# Lab notebook: a nanobody against an ArnR1-like winged helix-turn-helix domain

The binder covers a largely helical face of its target, where a greasy patch is bordered by acidic and basic side chains and, to one side, by loops. The target is the ArnR1-like winged helix-turn-helix domain-containing protein from Nitrososphaeria; folds of this family commonly bind DNA. The binder is a nanobody, a single antibody domain that makes contact mainly through three loops, CDR1 to CDR3. Numbering is sequential along each chain shown.

Target sequence: MAKVQNPDDNEATIPKIEDKILEILFTLSNQQTPLTSDDELRAFLTESTGSSNFDIALENLIVGGFVSRIGNDEYKITMNGIDEHSKRNNEGMLF

Starting binder: EVKLVESGGGLVQPGGSLRLSCAASGSNITLIFMGWYRQTPGKQRDLVADIALTLRAFYGDSVKGRFTISRDNTKNTVYLQMNSLKPEDTAVYYCYGISLIARRYWGQGTQVTVSS

Backbone model:
């Protein structure tokens, strides 16, 4: 079932962006650099990700408890986020 | 400095297969994502597929089910197996990588042509 597309949503889907954000923050946490800014997080994504979909995806992860906002503009993966990352990667491999 | 070296492009008939390779070289490189974009003349580069350091793969809708991306972290090499090729897959395929500091690196591109 196709969603009605917002003009700013020509790019990657919200679930794909969520999964990529989790990959980035998970990898940075393992490299002892667990915090990243909004601008830095956007820079890790593809050139087609500058839409409102990024903002929605990041907010979904924060509301879900998988990502913490630290201070004004820094983000890190939470312990629940690490578990969710594992869960989503296993589901992607099965389906 | 990081350098990406691509190989494996060429001319193939519809329904055929090709395998692209891309090796990253440079001291102390860790690439969070490696993958492939493609471009036809007059159009923007489109994501074909990329793969995280964790080996989680992401595909563009038009190639899902036909292309498989894989990655050997010990060799800093990404591979793209392209099956069931169609004329609309004709493009220049660019390898790319994104470092731990979000710096992007691009290969020079390899031509893939699918024509009867």
């Amino acid at each position: 079932m196709a969603k009605v597309q917002n003009p700013d949503d020509n790019e990657a889907t919200i679930p794909k962006i969520e999964d990529k954000i989790l990959e980035i923050l998970f990898t940075l946490s393992n490299q002892q650099t667990p915090l990243t800014s909004d601008d830095e997080l956007r820079a890790f994504l593809t050139e087609s990700t500058g839409s409102s979909n990024f903002d929605i995806a990041l907010e979904n992860l924060i509301v879900g408890g998988f990502v913490s906002r630290i201070g004004n503009d820094e983000y890190k993966i939470t312990m629940n986020g690490i578990d969710e990352h594992s869960k989503r990667n296993n589901e992607g491999m099965l389906f | 400095e990081v350098k990406l070296v691509e190989s494996g492009g060429g001319l193939v008939q519809p329904g055929g297969s090709l395998r692209l390779s891309c090796a990253a070289s440079g001291s102390n490189i860790t690439l969070i994502f490696m993958g492939w974009y493609r471009q036809t003349p007059g159009k923007q580069r489109d994501l074909v597929a990329d793969i995280a350091l964790t080996l989680r793969a992401f595909y563009g809708d038009s190639v899902k089910g036909r292309f498989t991306i894989s990655r050997d972290n010990t060799k800093n090499t990404v591979y793209l197996q392209m099956n069931s090729l169609k004329p609309e897959d004709t493009a220049v395929y660019y390898c790319y990588g994104i470092s731990l500091i979000a710096r992007r690196y691009w290969g020079q591109g390899t031509q893939v042509t699918v024509s009867s």

On the target, helical K16, D19, K20 and E23 supply the charge, I24, T27 and F44 supply much of the greasy surface, and A43 to T46 lead from a helix into a loop. In the starting model, the binder's CDR1 residues I32 and F33 covered I24 and its neighbors, CDR2 lay along the charged stretch, and CDR3 reached F44 and the loop after it. No measured affinities support the outcomes below: they are predictions, and the structures are computed too.

Each step tested its swaps on the template, meaning the best design so far. The starting binder was the first template.

## Step 1: D50→N with A102→R

D50, in CDR2, formed a salt bridge with target K20. A102, in CDR3, rested against target A43 and F44. The two swaps removed a negative charge and put a long, positive side chain in place of a small one.

If D50→N and A102→R are tested together, they should come out far behind the template, which stayed unchanged. The model gave no reliable placement, so new contacts can't be read. Losing the charge partner of K20 may have hurt, as may the bulk and charge of arginine beside F44, but the pair doesn't separate them.

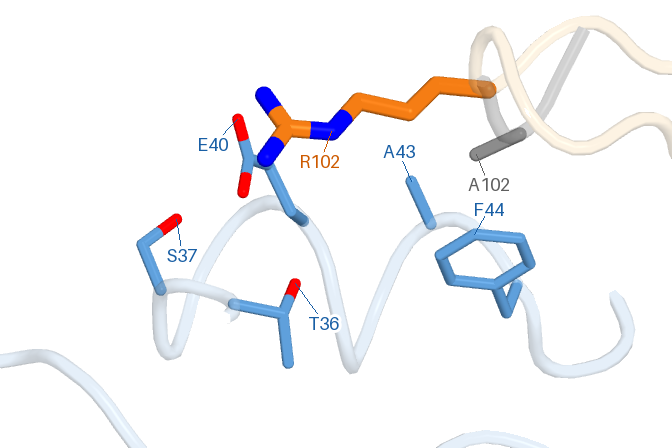
Close-up of A102→R laid onto the earlier pose, with the old side chain gray, the new one orange and target residues, including A43 and F44, blue. Only one of the repeated predictions is pictured each time, with dashes for its possible hydrogen bonds; the description keeps to bonds found in a majority of the models.

## Step 2: L100→W

L100, in CDR3, touched target Q31. The swap replaced a mid-sized greasy side chain with a much larger aromatic one.

Looking at L100→W, the predicted binding verdict was strongly unfavorable, and the template stood. W100 still met Q31 and also reached T33. The extra reach did not help; the likeliest reason is that tryptophan's bulk suits this spot poorly.

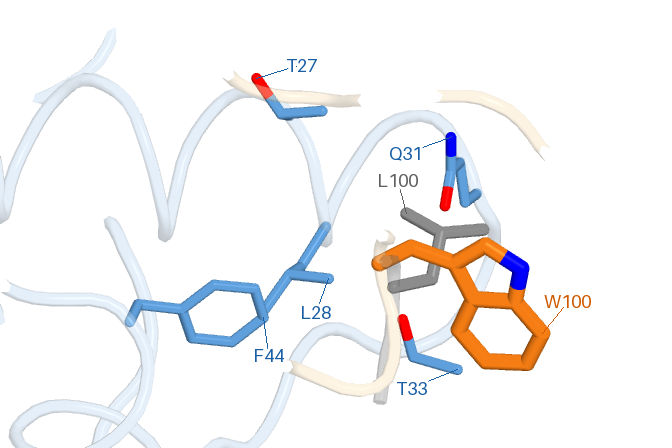
Close-up of L100→W with target residues T27, L28, Q31, T33 and F44.

## Step 3: S99→V

S99, in CDR3, came only marginally near target F44. Valine is greasier and somewhat larger.

Affinity annotation (S99→V): a large predicted decline from the template, which was kept. V99 had the same marginal contact with F44. Elsewhere, the side chain of R104 gained a hydrogen bond to the backbone of F44, while A102 lost its contact with A43. These small changes don't explain so large a drop.

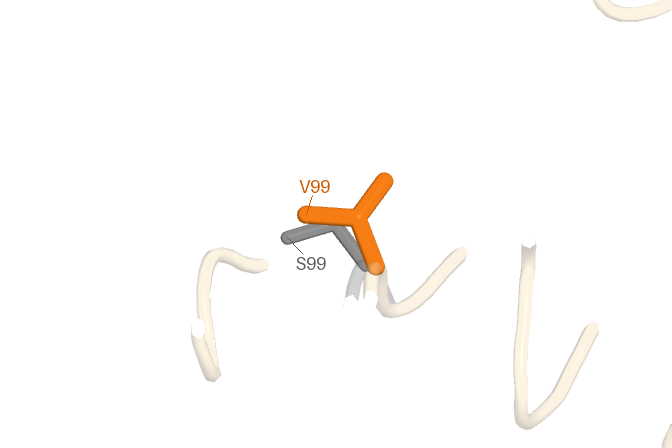
Close-up of S99→V, with no target residue close enough to be drawn.

## Step 4: I101→S

I101, also in CDR3, had only a slight contact with target F44. The swap exchanged a greasy side chain for a small polar one.

If I101→S is tested, it should come out about level with the template, so the template did not change. S101 kept the same slight contact. The likely reading is that a side chain with so little to do at the interface can change character at little cost.

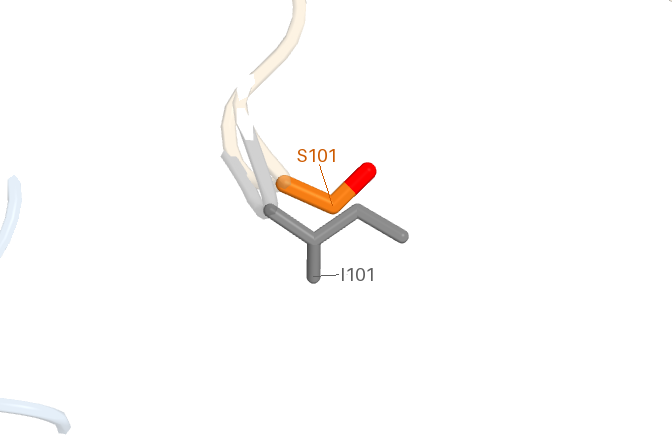
Close-up of I101→S, with no target residue close enough to be drawn.

## Step 5: A52→L with F58→Y

Both positions are in CDR2. A52 touched target E23, while F58 lay across K16, D19, K20 and E23. The swaps enlarged the first side chain and added a hydroxyl to the second.

Looking at A52→L with F58→Y, the predicted verdict was strongly unfavorable, and the template stayed. No dependable pose came back, so the contacts explain nothing here, and the blame can't be divided between the two.

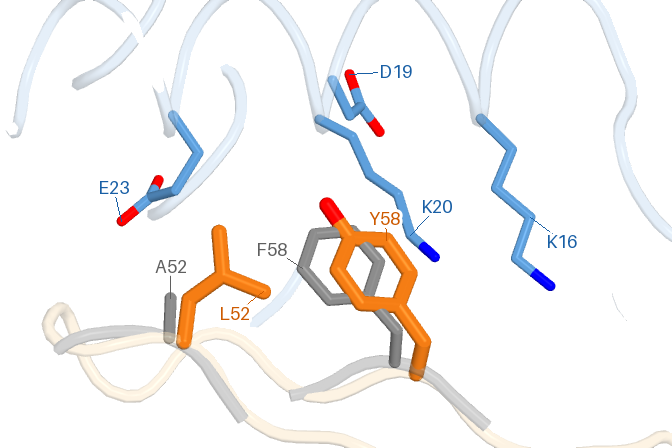
Close-up of A52→L and F58→Y with target residues K16, D19, K20 and E23.

## Step 6: R104→Y

R104, near the end of CDR3, used its side chain to hydrogen-bond to the backbone of target A43 and L45, and it also touched T46. Tyrosine gave up the positive charge for an aromatic ring with a hydroxyl.

Affinity annotation (R104→Y): no real departure from the template is predicted, and the template was retained. Y104 kept the bond to the backbone of A43 and the contact with T46, but lost the bond to L45. Binder Y37 gained hydrogen bonds to the backbone of T46 and E47, and binder D46 gained one to N10. Gains and losses may roughly have canceled.

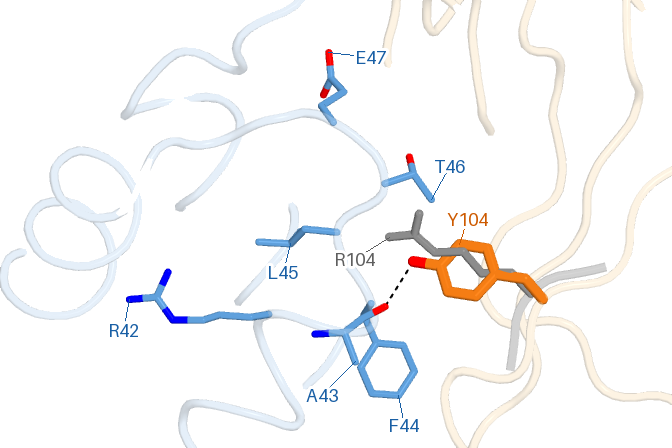
Close-up of R104→Y with target residues R42, A43, F44, L45, T46 and E47.

## Step 7: A52→R

This step returned to A52, the small CDR2 residue against target E23, and tried a long, positively charged side chain by itself. On paper, arginine could pair with E23.

If A52→R is tested, it should come out far behind the template, which remained in place. The model offered no trustworthy placement, so no such pairing can be claimed. Target K20 is also close by, and repulsion between like charges is one possible reason.

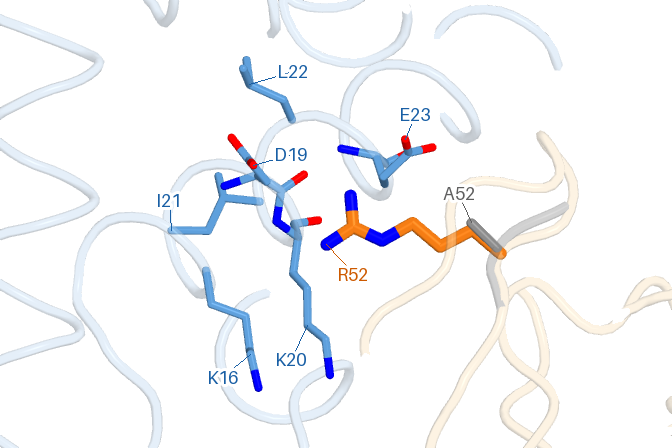
Close-up of A52→R laid onto the earlier pose, with target residues including K16, D19, K20 and E23.

## Step 8: F33→L with L100→N

F33, in CDR1, covered target K20, E23 and I24; L100, in CDR3, touched Q31. One swap removed an aromatic ring, and the other turned a greasy side chain polar.

Looking at F33→L with L100→N, the predicted verdict was strongly unfavorable, and the template held. With no confident structure, the new contacts are unknown. Losing the ring at 33 and the greasy surface at 100 could each have contributed.

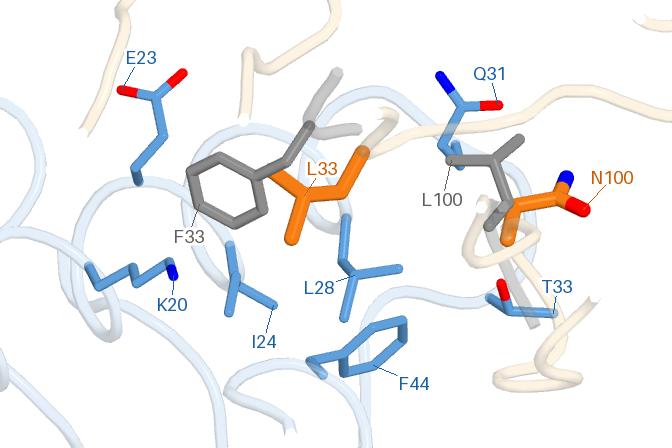
Close-up of F33→L and L100→N with target residues including K20, E23, I24, Q31 and F44.

## Step 9: A52→F with F58→W

Here the same two CDR2 positions as in step 5 changed together. A52 touched only target E23, and F58 covered K16, D19, K20 and E23. Both swaps added aromatic surface.

Affinity annotation (A52→F with F58→W): a predicted improvement over the template, so both swaps were carried forward. F52 now spanned D19, K20 and E23, while W58 covered P15, K16 and D19 and hydrogen-bonded to D19. The whole pose shifted: D50 gained a salt bridge with K16, and the backbone of L53 bonded to E23, while R56 lost its bond to N89 and R104 its bond to the backbone of A43. Broader aromatic cover over this helical stretch is the probable benefit, though the pair leaves each swap's share unknown.

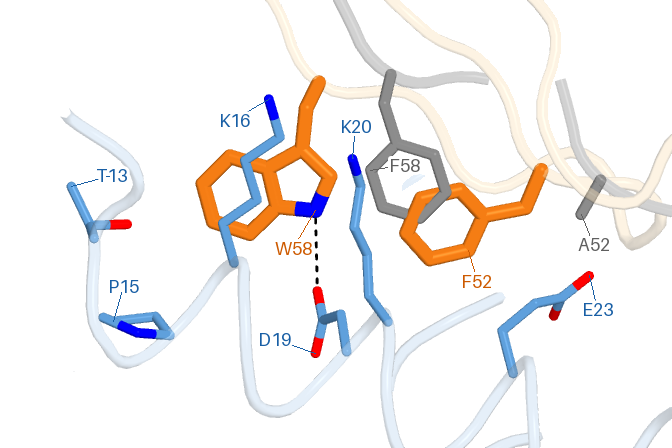
Close-up of A52→F and F58→W with target residues T13, P15, K16, D19, K20 and E23.

## Step 10: S99→A

On the new template, S99 still had only a marginal contact with target F44. Alanine removed its hydroxyl and added almost no bulk.

If S99→A is tested, it should come out behind the template, which was kept. A99 sat much as the serine had. L100 gained a contact with T27, and T54 lost one with F26. Neither accounts clearly for the decline; the lost hydroxyl may matter within the binder's own loop.

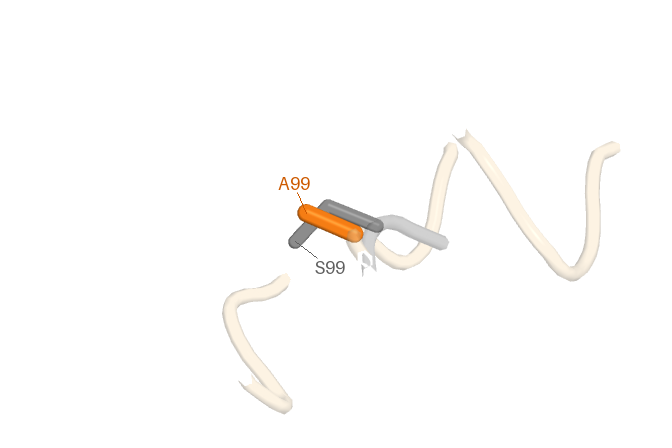
Close-up of S99→A, with no target residue close enough to be drawn.

## Step 11: R104→K

In the shifted pose, the R104 side chain hydrogen-bonded to the backbone of target L45. Lysine kept the positive charge on a slimmer side chain.

Looking at R104→K, the predicted binding verdict was favorable, and K104 joined F52 and W58 in the template. K104 bonded to the backbone of both A43 and L45 and touched T46. The backbones of binder R45 and L47 also gained hydrogen bonds to N10. Since the charge did not change, the slimmer shape may have let this edge settle better.

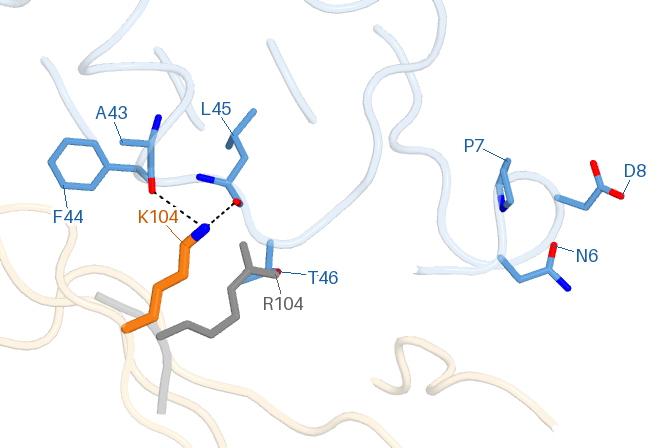
Close-up of R104→K with target residues including N6, A43, F44, L45 and T46.

## Step 12: F33→M with L53→E

F33 still covered target K20, E23 and I24. L53, in CDR2, bonded to E23 through its backbone. The swaps replaced an aromatic ring with a flexible chain and a greasy residue with an acidic one.

Affinity annotation (F33→M with L53→E): a large predicted decline from the template, which stayed as it was. The pose moved. M33 now met F44 instead, and E53 touched T27 and hydrogen-bonded to Q31, but I32 lost E23 and I24. A new negative charge near E23 may have been unwelcome, as may the loss of the ring; the two can't be separated.

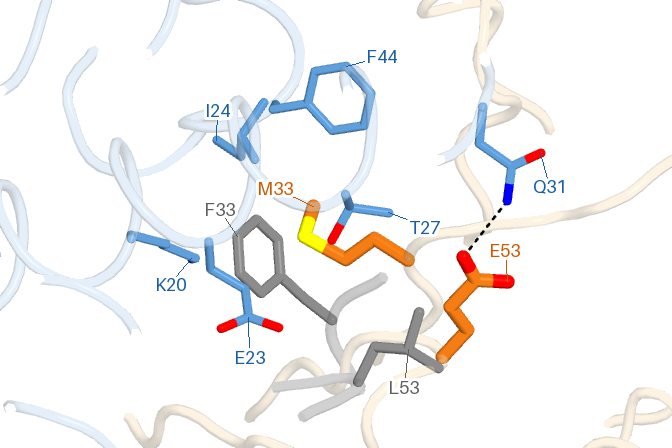
Close-up of F33→M and L53→E with target residues K20, E23, I24, T27, Q31 and F44.

## Step 13: F33→Y

This time position 33 changed alone. F33 lay over target K20, E23 and I24, and tyrosine kept the ring while adding a hydroxyl.

If F33→Y is tested, it should come out far behind the template, which was left alone. No reliable pose was returned. Because the hydroxyl is the only chemical difference, its polarity or its extra size is the likely problem.

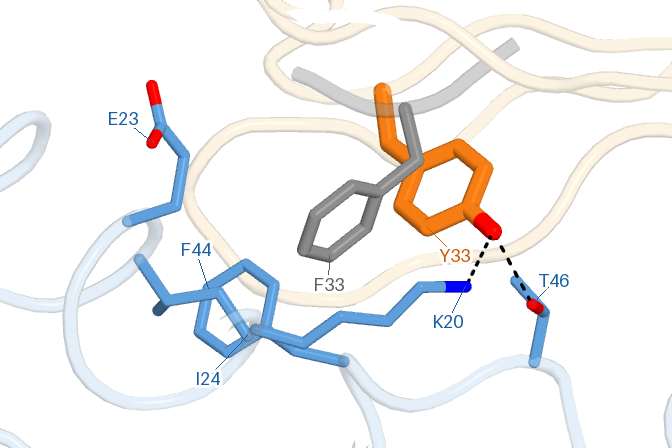
Close-up of F33→Y with target residues K20, E23, I24, F44 and T46.

## Step 14: I32→N with F52→W

I32, in CDR1, touched target E23, I24, T27 and F44; F52 spanned D19, K20 and E23. One swap put a polar side chain on the greasy patch, and the other enlarged an aromatic one.

Looking at I32→N with F52→W, the predicted verdict was strongly unfavorable, and the template remained. The pose could not be trusted. Asparagine is a poor match for greasy I24 and F44, which may explain part of the drop, but the effect of W52 is hidden.

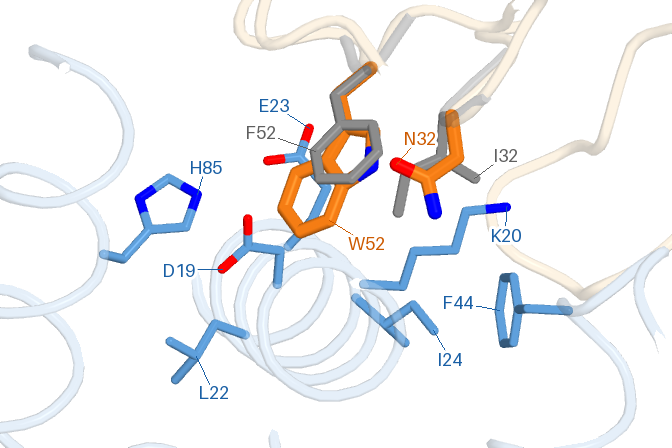
Close-up of I32→N and F52→W laid onto the earlier pose, with target residues including D19, K20, E23, I24 and F44.

## Step 15: F52→Y

F52 was then changed alone. It rested on target D19, K20 and E23, and tyrosine again added only a hydroxyl.

Affinity annotation (F52→Y): a predicted decline from the template, which was kept. Y52 held the same three residues. Its neighbor W58, however, lost P15 and the hydrogen bond to D19, while R56 gained contact with G92. Fitting the extra hydroxyl may have disturbed W58.

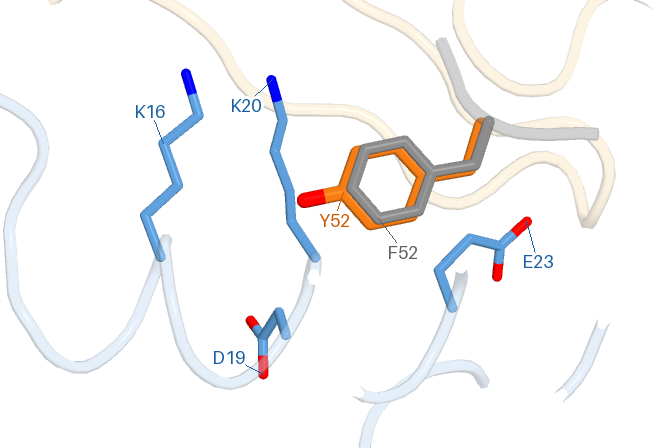
Close-up of F52→Y with target residues K16, D19, K20 and E23.

## Step 16: F33→Y with L100→F

F33→Y returned, now with a partner. F33 covered target K20, E23 and I24, while L100 had only slight contacts with T27, L28, Q31 and F44. Phenylalanine made position 100 larger and aromatic.

If F33→Y and L100→F are tested together, they should come out far behind the template, which did not change. No dependable pose emerged. F33→Y had already done as badly alone, so this step says little about L100→F, except that it brought no evident rescue.

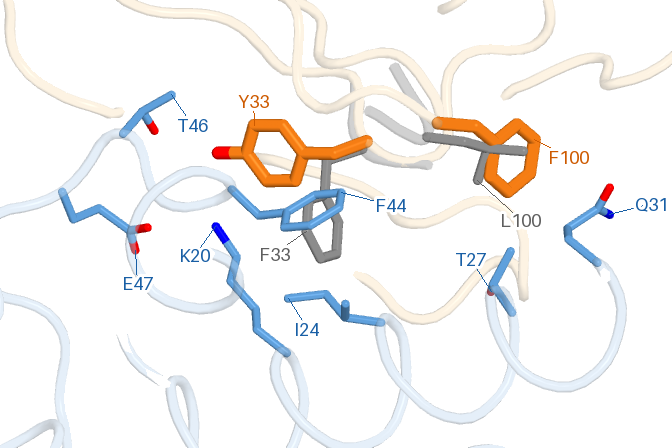
Close-up of F33→Y and L100→F laid onto the earlier pose, with target residues including K20, I24, T27, Q31 and F44.

## Step 17: F52→I with S99→K

F52 covered target D19, K20 and E23, and S99 had its marginal contact with F44. The swaps exchanged an aromatic ring for a smaller greasy chain and a small polar residue for a long, positive one.

Looking at F52→I with S99→K, the predicted verdict was strongly unfavorable, and the template stood. The pose shifted: I52 met E23 and I24 but no longer D19 or K20, K99 still only grazed F44, and I32 let go of E23 and I24. The smaller side chain at 52 probably gave up useful cover, but the share due to K99 is unknown.

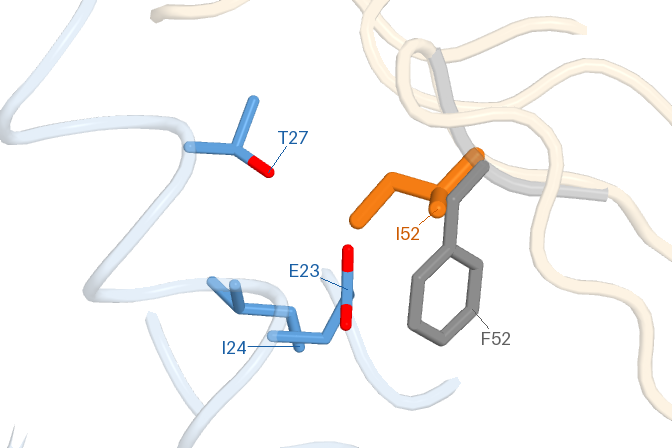
Close-up of F52→I, with the old binder laid onto the new pose and target residues E23, I24 and T27.

## Step 18: I32→P with A102→P

I32 touched target E23, I24, T27 and F44; A102 rested on A43 and F44. Both became proline, whose ring restricts the backbone.

Affinity annotation (I32→P with A102→P): a large predicted decline from the template, which was retained. There was no confident placement to examine. Either loop may have lost the shape it needed, and the pair doesn't show which.

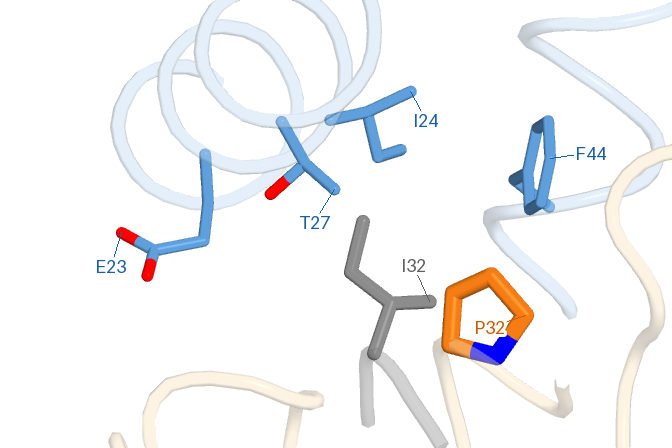
Close-up of I32→P with target residues E23, I24, T27 and F44.

## Step 19: I98→P

I98, in CDR3, sat against target F44 and T46. Proline offered less greasy surface and a stiffer backbone.

If I98→P is tested, it should come out far behind the template, which therefore stood. No trustworthy pose was available. Lost greasy surface, a constrained loop or both could be responsible.

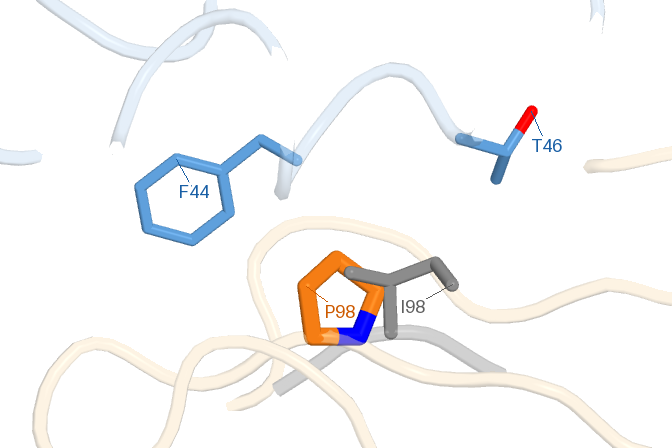
Close-up of I98→P with target residues F44 and T46.

## The best design

The overall best was the template from step 11, carrying A52→F, F58→W and R104→K. It is predicted to bind far better than the starting binder.

Final binder: EVKLVESGGGLVQPGGSLRLSCAASGSNITLIFMGWYRQTPGKQRDLVADIFLTLRAWYGDSVKGRFTISRDNTKNTVYLQMNSLKPEDTAVYYCYGISLIARKYWGQGTQVTVSS

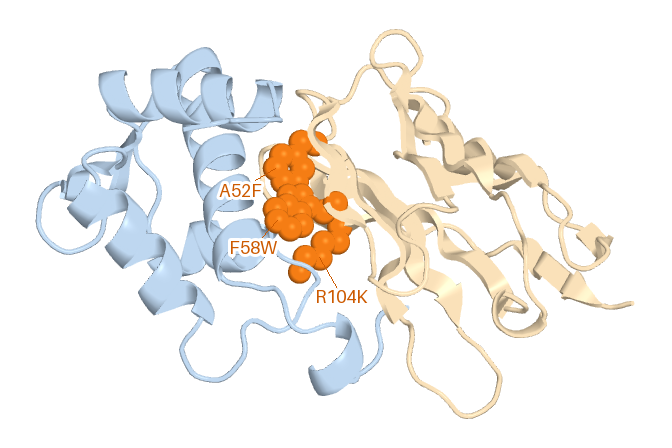
The whole final complex, with the target pale blue, the binder pale orange and the side chains that differ from the start as orange spheres.

## What this target wants from a binder

The predictions favor a greasy core over target I24, T27 and F44, supplied by I32, F33 and I98. F33 is the most clearly tested: adding a hydroxyl alone was costly, and leucine and methionine also failed, though only alongside other swaps. I98 did not tolerate proline. At I32, asparagine and proline both failed in pairs, so the case for a greasy residue there is suggestive.

Along K16, D19, K20 and E23, the predictions favor aromatic cover, with phenylalanine at 52 and tryptophan at 58. Their gain came jointly, but F52→Y alone was a step back, and arginine at 52 did badly in the original setting. An acid at 50 suits K16 and K20, although its loss was tested only in a pair.

By the loop after F44, position 104 wants a side chain that can hydrogen-bond to the target's backbone. Tyrosine matched arginine in the first template, and lysine beat arginine in the later one.

In CDR3, the predictions favor keeping S99, for reasons the contacts don't show, and avoiding tryptophan at 100. A small residue at 102 looks sensible but was never tested alone. Position 101 appears free to vary. The main things to avoid are stray hydroxyls on the aromatic contacts at 33 and 52, and proline at 98.